Charge, grease and one tyrosine: a minibinder on an HhH-GPD domain surface

The site on this target poses a mixed chemical problem. Acidic and basic side chains sit close together, so a charge that pairs with one neighbour may repel the next. Between them lie a greasy patch of methionine, proline, isoleucine, leucine and valine, and an exposed tyrosine. A binder has to satisfy all of these at once.

The target is an HhH-GPD domain-containing protein from Chloroflexota. Structures and outcomes here are all computed, so treat every binding effect as a model's prediction and not as a laboratory result.

Target sequence: MNYNPNNVSDITCKISFSRMRQLNRSAVTLLSERLQPDCPSYNKPISELPTPEKLVTEITANCKADQTYINSDMPIKEMIFRILLTSKNKPRTISNIHKVLTATWSTPIKPITLSQLSLAKVLESDDYYGFEISNP

Starting minibinder: MDAEELRGMSLEELQRLRWAAEWIIDKFRYMPGSELSAERQAAVDELARLAGKGSPEERLRRLAAGDEEALREIERMRDLIEELFAAKR

The predicted pose of the binder on its target:
Amino acid sequence: MNYNPNNVSDITCKISFSRMRQLNRSAVTLLSERLQPDCPSYNKPISELPTPEKLVTEITANCKADQTYINSDMPIKEMIFRILLTSKNKPRTISNIHKVLTATWSTPIKPITLSQLSLAKVLESDDYYGFEISNP
Amino acid sequence: MDAEELRGMSLEELQRLRWAAEWIIDKFRYMPGSELSAERQAAVDELARLAGKGSPEERLRRLAAGDEEALREIERMRDLIEELFAAKR
């Protein structure tokens, strides 16, 4: 899809377990890698992990969107993945994700210069995290 | 690609290398001209060393020149790292 500044800001993004399946990614594995010690499933072996939905609930409840869980040393898509996980994976607009990234984690030393257009392209072309893009 | 060396790495090392793969993919496919922090650069250099042929500098030059095979090597490495991470849990 071709994006421009006038049509990109309201496109939404969420994490999709069906998209993960299409990418041959295990939702349980990917989500378990993002647990913190306060999460009930932390350090459990794969065979004992609950459903992906329960893991998102654990992350939302126990992983704070602070500098220890989300920071600018992470790849942009990892940061977005964790932003969505800490808010119950509710769909977020490209404009909202961009605002959160630039207002919270962009600094003069580590600037986030990605435009909304580039962000939409990055998320749409993702072949790892399972992002799903929806047009309004 | 040095899959045997990757199998000997800790989960923390594998996570750093998977992040390095994503930083390379972001930089060279989607955000050309972006810069990497010194911390990111160290992980990128290590991943480039493990990706196979030639020096890390040579591989970075191939990526900067738009060599799609160099980028596919990085994507394959990311996928292998994810498989190894899952196997160690």
């Amino acid at each position: 899809m071709n994006y421009n500044p006038n049509n990109v800001s309201d496109i939404t993004c969420k994490i999709s377990f069906s998209r993960m399946r299409q990418l041959n990614r295990s939702a349980v594995t990917l989500l378990s890698e993002r647990l913190q010690p306060d999460c009930p499933s932390y350090n459990k072996p794969i065979s004992e992990l609950p459903t992906p939905e329960k893991l998102v609930t654990e992350i939302t409840a126990n992983c704070k969107a602070d500098q220890t869980y989300i920071n600018s040393d992470m790849p942009i898509k990892e940061m977005i993945f964790r932003i969505l996980l800490t808010s119950k994976n509710k769909p977020r607009t490209i404009s909202n994700i961009h605002k959160v990234l630039t207002a919270t984690w962009s600094t003069p030393i580590k600037p986030i210069t990605l435009s909304q257009l580039s962000l939409a392209k990055v998320l749409e072309s993702d072949d790892y995290y399972g992002f799903e893009i929806s047009n309004p | 690609m040095d899959a045997e060396e990757l199998r000997g790495m800790s989960l923390e090392e594998l996570q750093r290398l998977r992040w390095a793969a994503e930083w390379i993919i972001d930089k060279f496919r989607y955000m050309p001209g972006s810069e990497l922090s010194a911390e990111r650069q160290a992980a990128v250099d290590e991943l480039a060393r493990l990706a196979g042929k030639g020096s890390p500098e040579e591989r970075l030059r191939r990526l900067a020149a738009g060599d799609e095979e160099a980028l596919r090597e990085i994507e394959r490495m990311r996928d292998l790292i994810e498989e190894l991470f899952a196997a160690k849990r």

In the starting model, binder helix 2 carries much of the contact. R18 pairs with the target's E33, W19 covers M74, P75 and E78, E22 pairs with K77, W23 hydrogen-bonds to the backbone of D73, and Y30 meets V122 and S125. From helix 5, R78 pairs with D127 and D79 with R25, while E82 lies against Y128 but close to the like-charged E33. Each step below is compared with the parent sequence, meaning the best design so far.

1. What happens when R18M, E82H and R89D enter the starting design together? The set is predicted to be severely damaging, and the parent sequence stays. R18 in helix 2 had paired with E33 and hydrogen-bonded to Y128. E82 in helix 5 touched L30 and Y128, and R89, near the chain's end, lay on S32 and I46. The model no longer places the binder reliably, so no new contacts can be read. Losing R18's positive charge beside E33 may contribute, but the three mutations cannot be separated.

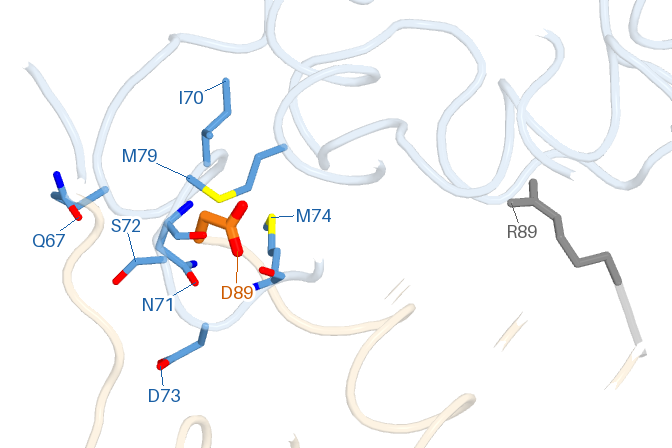
Close-up of R89D laid onto the earlier design's pose, with the old side chain gray, the new one orange and target residues Q67, I70, N71, S72, D73, M74 and M79 blue. Only one of the repeated predictions is pictured each time, with dashes for its possible hydrogen bonds; the text goes by what most predictions agree on, which may be fewer bonds.

2. Can helix 2 accept R18D, W23Y and Y30F at once? By the score this combination is far inferior, and the parent sequence is kept. Before the change, R18 paired with E33, W23 packed against P75 and hydrogen-bonded to the backbone of D73, and Y30 hydrogen-bonded to S125 while covering V122. Afterwards the binder has no dependable placement. An acidic residue facing E33 would be expected to repel it, though the share of each mutation remains unknown.

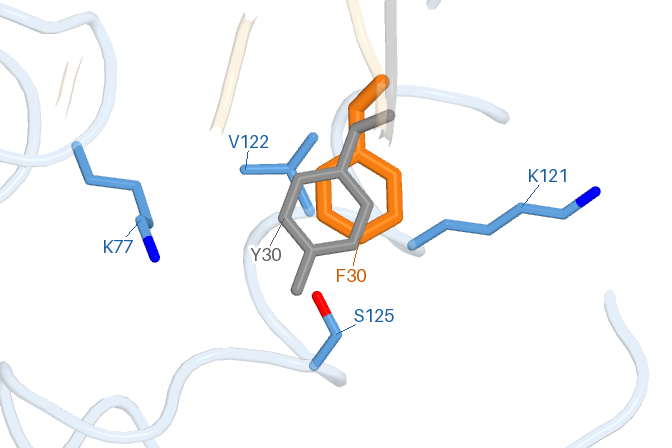
Close-up of Y30F, with target residues K77, K121, V122 and S125 drawn.

3. What if L36F and L71I, both away from the target, are joined by E82R in helix 5? Together they are predicted to boost binding, and this design becomes the parent sequence. E82 had touched L30 and Y128 while sitting near the like-charged E33. R82 keeps the contact with Y128 and forms a salt bridge with D127, at the price of lying near the positive R25. Swapping a repulsion for an attraction is a plausible reason, but L36F and L71I came along and may matter too.

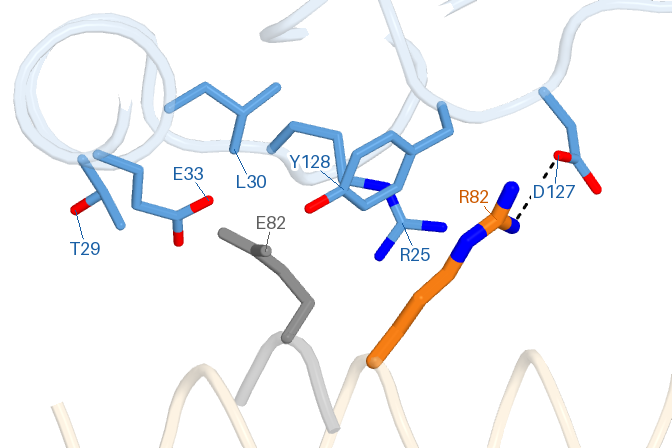
Close-up of E82R, with target residues R25, T29, L30, E33, D127 and Y128 drawn.

4. How does the new parent sequence respond to R40Q alone, in helix 3? The mutation is predicted to diminish binding greatly, so it is not carried forward. R40 had hydrogen-bonded to the backbone of S72, whereas Q40 finds no lasting partner. The whole pose moves: R18 loses its hydrogen bond to Y128 and W23 leaves P75, while the binder's P56 reaches Y128. Glutamine is shorter and uncharged, which may be why it fails to hold on here.

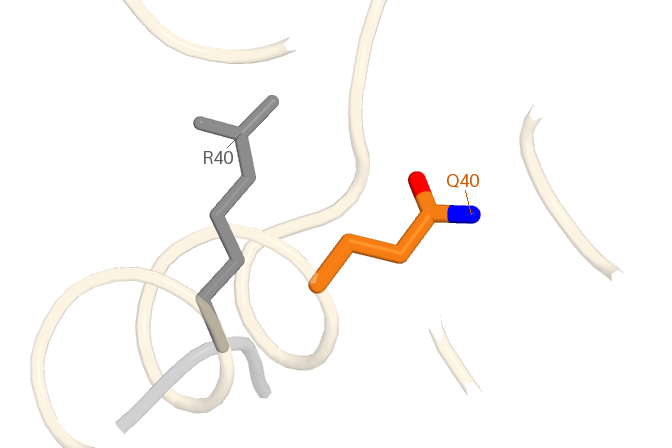
Close-up of R40Q with the old binder laid onto the new pose; no target residue is near enough to be drawn.

5. Would R18H, W19M, D26L and R89N together suit the site? They are predicted to be highly damaging, and the parent sequence is unchanged. Three of these positions lie in helix 2: R18 paired with E33, W19 covered M74, P75 and E78, and D26 hydrogen-bonded to the backbone of I76. R89, near the end of the chain, also paired with E33. With all four altered, the model cannot settle on a pose. Leucine cannot make D26's hydrogen bond, which may be part of the cost, but no single mutation can be blamed.

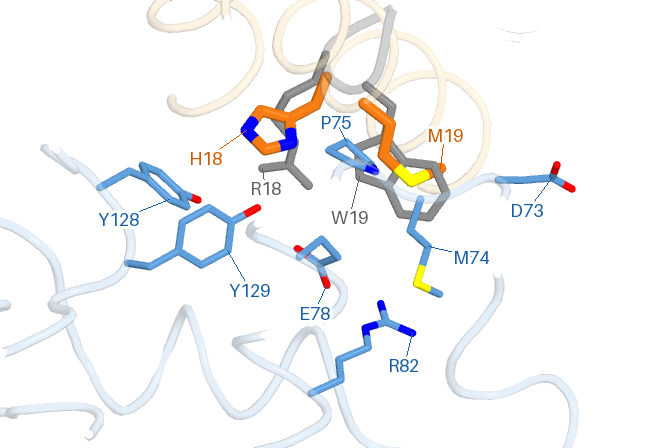
Close-up of W19M and R18H, with target residues D73, M74, P75, E78, R82, Y128 and Y129 drawn.

6. What does the combination Q15R, A38P, R40Q and F85I do? It is superior by the score and becomes the parent sequence. In helix 2, Q15 had no target contact, while R15 forms a salt bridge with E33, a natural match of opposite charges. In helix 3, Q40 now hydrogen-bonds to the backbone of D73, and P38, like A38 before it, touches nothing on the target. In helix 5, I85 retains only a trace of F85's contact with E33. M31 also gains I76 and I112, while E22 loses its salt bridge with K77. R40Q did badly alone, so its effect appears to depend on its surroundings; which partner matters is not shown.

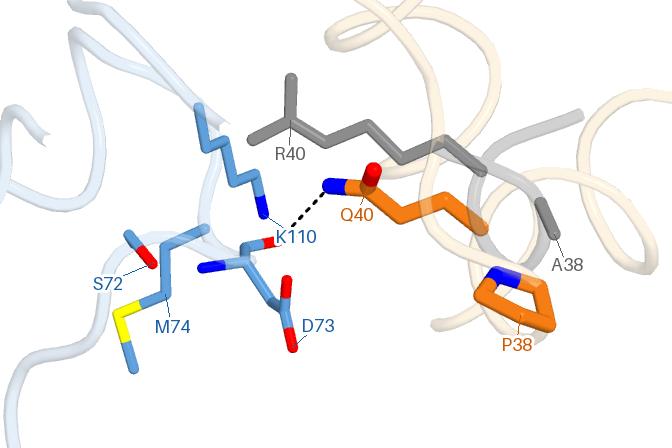
Close-up of R40Q and A38P, with target residues S72, D73, M74 and K110 drawn.

7. Can the interface do without three of its larger side chains, through Y30Q, M31G and R82G? The trio is predicted to be tolerated, with no real change, and the parent sequence stays. Q30 still lies on L114 and reaches S118 instead of V122. G31 loses the greasy contacts with I76, I112 and L114, and G82 loses the salt bridge with D127 and most of its touch on Y128. The pose shifts, however, and R18 trades E33 for the target's E78 while gaining contacts with Y128 and Y129. These gains may offset the losses.

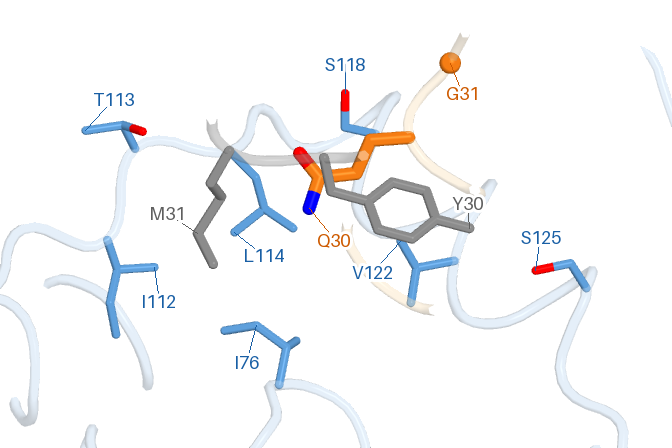
Close-up of Y30Q and M31G, with target residues I76, I112, T113, L114, S118, V122 and S125 drawn.

8. Does A48L, in helix 3 and away from the target, make any difference? It is predicted to be advantageous, and the design carrying it becomes the parent sequence. Neither A48 nor L48 has a target contact, and no other contact changes, so the interface does not explain the gain. A larger nonpolar side chain might help the binder's own packing, but that is only a guess.

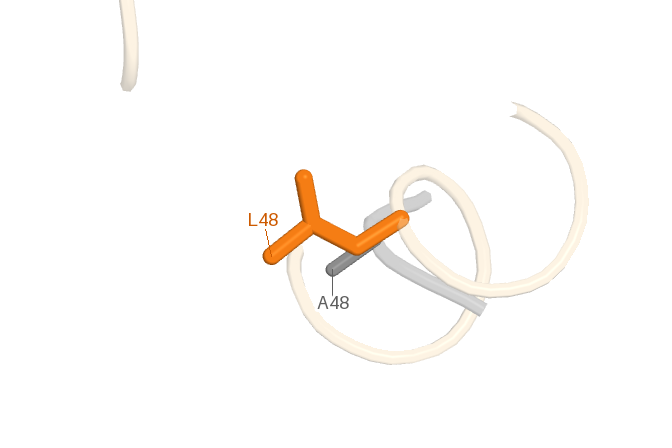
Close-up of A48L; no target residue is near enough to be drawn.

9. What follows when R78E reverses a charge in helix 5? The result is neutral by the score, and the parent sequence is kept. In this parent, R78 sat near the like-charged K77. The new glutamate escapes that repulsion but makes no steady contact of its own. Elsewhere, R18 moves its salt bridge from E33 to the target's E78 and reaches Y128 and Y129, while E83 loses its pairing with R25. Gains and losses may roughly cancel.

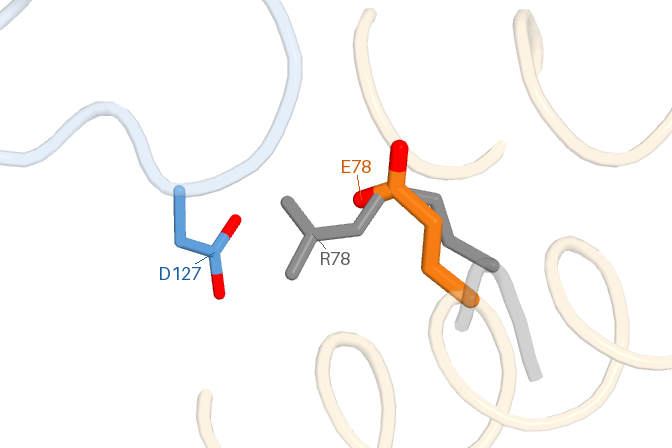
Close-up of R78E, with target residue D127 drawn.

10. Would a greasier surface, made by D26F, R82L, E83L and I85M, be an improvement? The set is inferior by the score, and the parent sequence stands. F26 covers I76, L114 and V122 but gives up D26's hydrogen bond to the backbone of I76. L82 keeps Y128 yet loses the salt bridge with D127, L83 loses the one with R25, and M85 touches nothing. R15 and R18 also let go of E33. Added nonpolar contact probably does not repay so many lost charge pairs, though the mutations cannot be ranked.

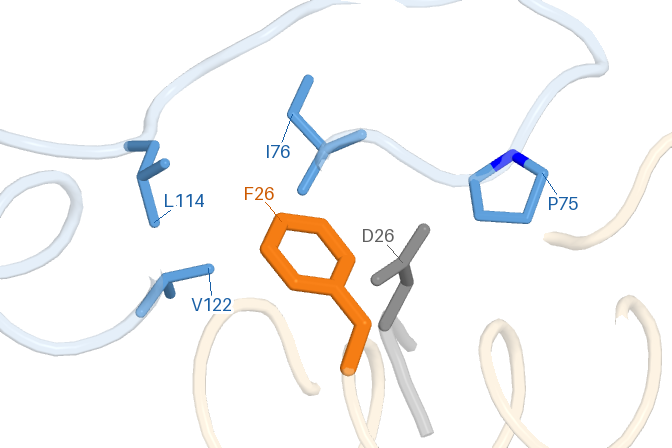
Close-up of D26F, with target residues P75, I76, L114 and V122 drawn.

11. How do W19K, E22F, Y30W and Q40Y fare as a group? They are predicted to diminish binding severely, and the parent sequence remains. W19 had covered M74, P75 and E78, E22 had touched P75, Y30 had lain on L114 and V122, and Q40 had hydrogen-bonded to the backbone of D73. No trustworthy arrangement replaces these. Lysine lacks tryptophan's broad aromatic surface, a possible part of the problem, but the changes came together.

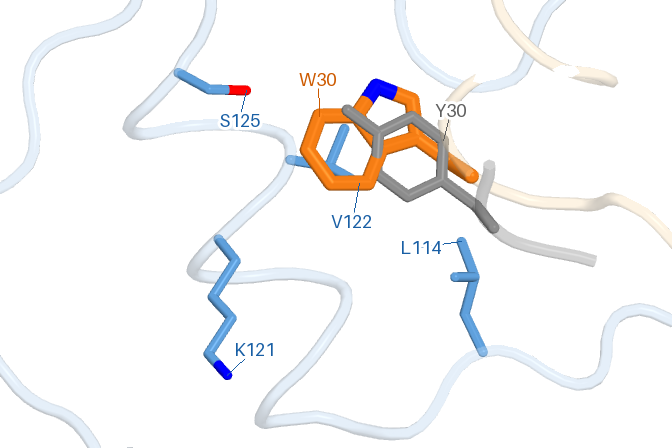
Close-up of Y30W, with target residues L114, K121, V122 and S125 drawn.

12. What does Y30F do when tried by itself? It is predicted to be tolerated, leaving the score essentially level and the parent sequence in place. Y30 was lying on L114 and V122, and F30 lies on K121 and V122. R78 meanwhile gains a salt bridge with D127. The tyrosine made no hydrogen bond to the target in this parent, so removing its hydroxyl probably costs little while the aromatic ring remains.

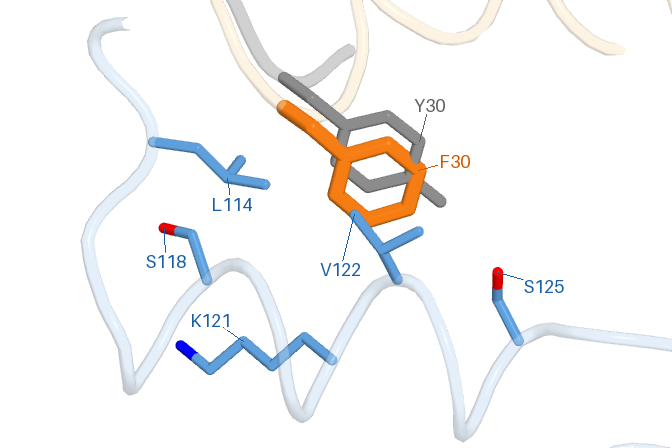
Close-up of Y30F, with target residues L114, S118, K121, V122 and S125 drawn.

13. Is the charge on E22, in helix 2, dispensable, as E22Q would test? The mutation is predicted to be damaging, and the parent sequence is retained. Both E22 and Q22 rest on P75, so the listed contacts do not account for the drop. The two side chains are similar in size, which makes the lost negative charge a reasonable suspect.

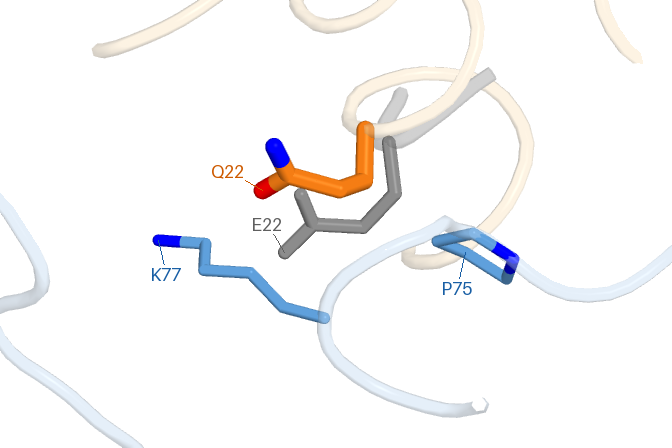
Close-up of E22Q, with target residues P75 and K77 drawn.

14. And if the same position becomes nonpolar, through E22V? This is predicted to be severely damaging, and the parent sequence holds. E22 had rested on P75; with V22, the model loses confidence in where the binder sits. Valine removes both the charge and the polarity, which may be why it does worse than glutamine, even beside a proline.

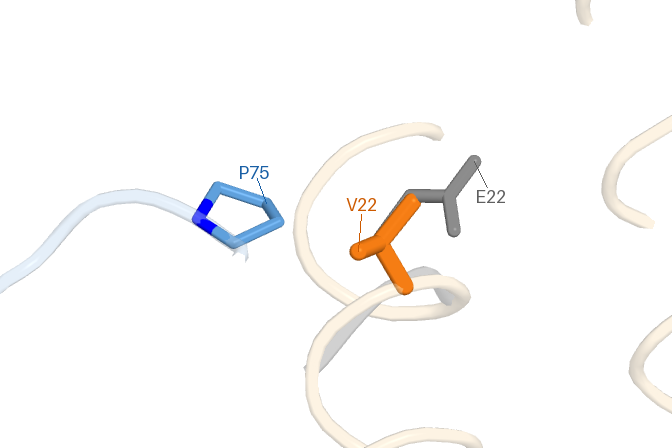
Close-up of E22V laid onto the earlier design's pose, with target residue P75 drawn.

15. Does the arginine at position 15 in helix 2 have to stay, or will R15H do? The swap is about even by the score, and the parent sequence is kept. R15 had a salt bridge with E33, while H15 only grazes it. R18 also loses its salt bridge with E33, and R89 its hydrogen bond to S32. The lost contacts suggest a penalty that the score does not show, so R15's pairing may be helpful without being essential.

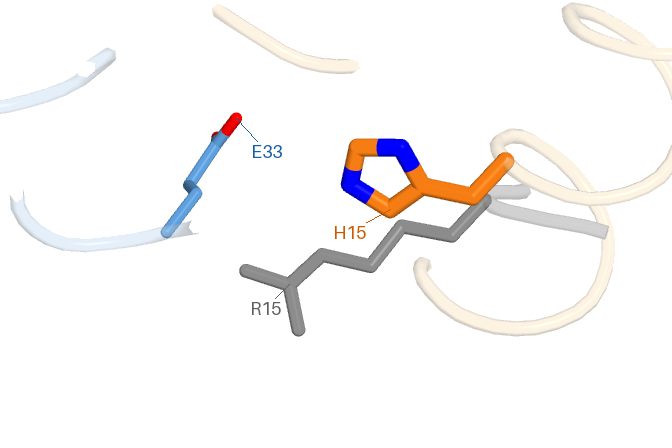
Close-up of R15H, with target residue E33 drawn.

16. What becomes of the design with E22F, E83D, I85L and R89W? Together they are predicted to be gravely damaging, and the parent sequence stays. E22 had touched P75, E83 had paired with R25, I85 had just reached E33, and R89 had hydrogen-bonded to S32. The model offers no reliable replacement pose. Phenylalanine removes E22's charge, a likely contributor given the two single mutations there, but this step cannot isolate it.

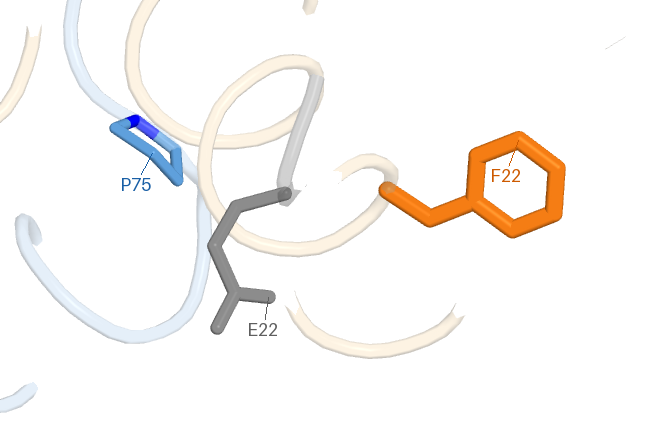
Close-up of E22F laid onto the earlier design's pose, with target residue P75 drawn.

17. Finally, can R15E, W19H, M31G and E83R be combined? The group is far inferior by the score, so the parent sequence is not replaced. R15 had paired with E33 and E83 with R25; both charges are now reversed, setting like against like. W19 had covered M74, P75 and E78, and M31 had touched I76, I112 and L114. No confident placement survives. Repulsion is a sensible suspicion, but the loss cannot be divided among the four.

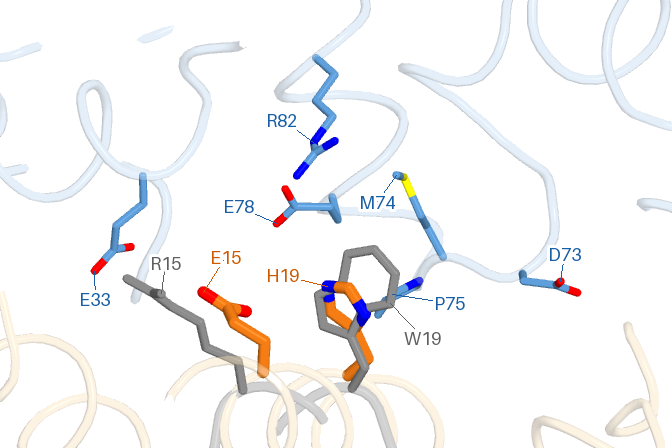
Close-up of W19H and R15E, with target residues E33, D73, M74, P75, E78 and R82 drawn.

The best design overall is therefore the parent sequence set at step 8. It differs from the start by Q15R, L36F, A38P, R40Q, A48L, L71I, E82R and F85I, and is predicted to be far superior to it.

Final sequence: MDAEELRGMSLEELRRLRWAAEWIIDKFRYMPGSEFSPEQQAAVDELLRLAGKGSPEERLRRLAAGDEEAIREIERMRDLIRELIAAKR

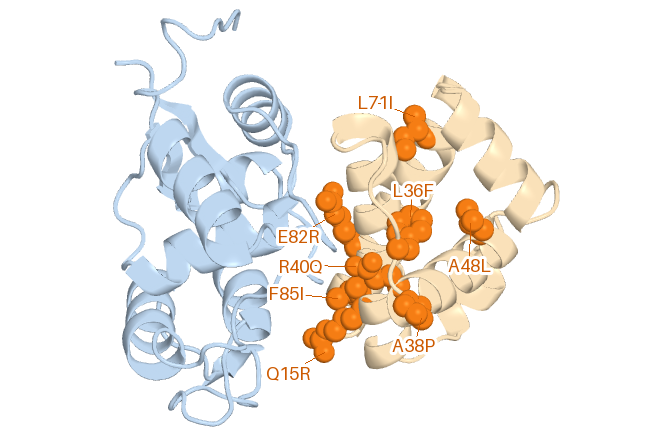
The whole final complex, with the target pale blue, the binder pale orange and the side chains that differ from the start shown as orange spheres.

What does this target want from a binder? The predictions favor a helix 2 that mixes charge with aromatic surface. The clearest lesson is at position 22, where glutamate beats both glutamine and valine in single tests: keep an acid there. Position 30 is more forgiving, since phenylalanine serves as well as tyrosine. Position 15 accepts histidine in place of arginine, but an acid facing E33 is best avoided, with the caution that glutamate was tried only in a group.

Other positions carry more doubt. Every set that replaced R18 or W19 did far worse, which favors a positive charge near E33 and a broad aromatic over M74 and P75, though neither was tested alone. D26, which hydrogen-bonds to the backbone of I76, and E83, which pairs with R25, also look worth keeping on similarly mixed evidence. At position 82, arginine arrived with a gain and can pair with D127, yet glycine was tolerated in one combination. Position 78 accepts either charge. Glutamine at position 40 failed in one background and belonged to a better design in another, so it should be judged in context. Finally, A48L shows that a mutation far from the target can still raise the predicted result.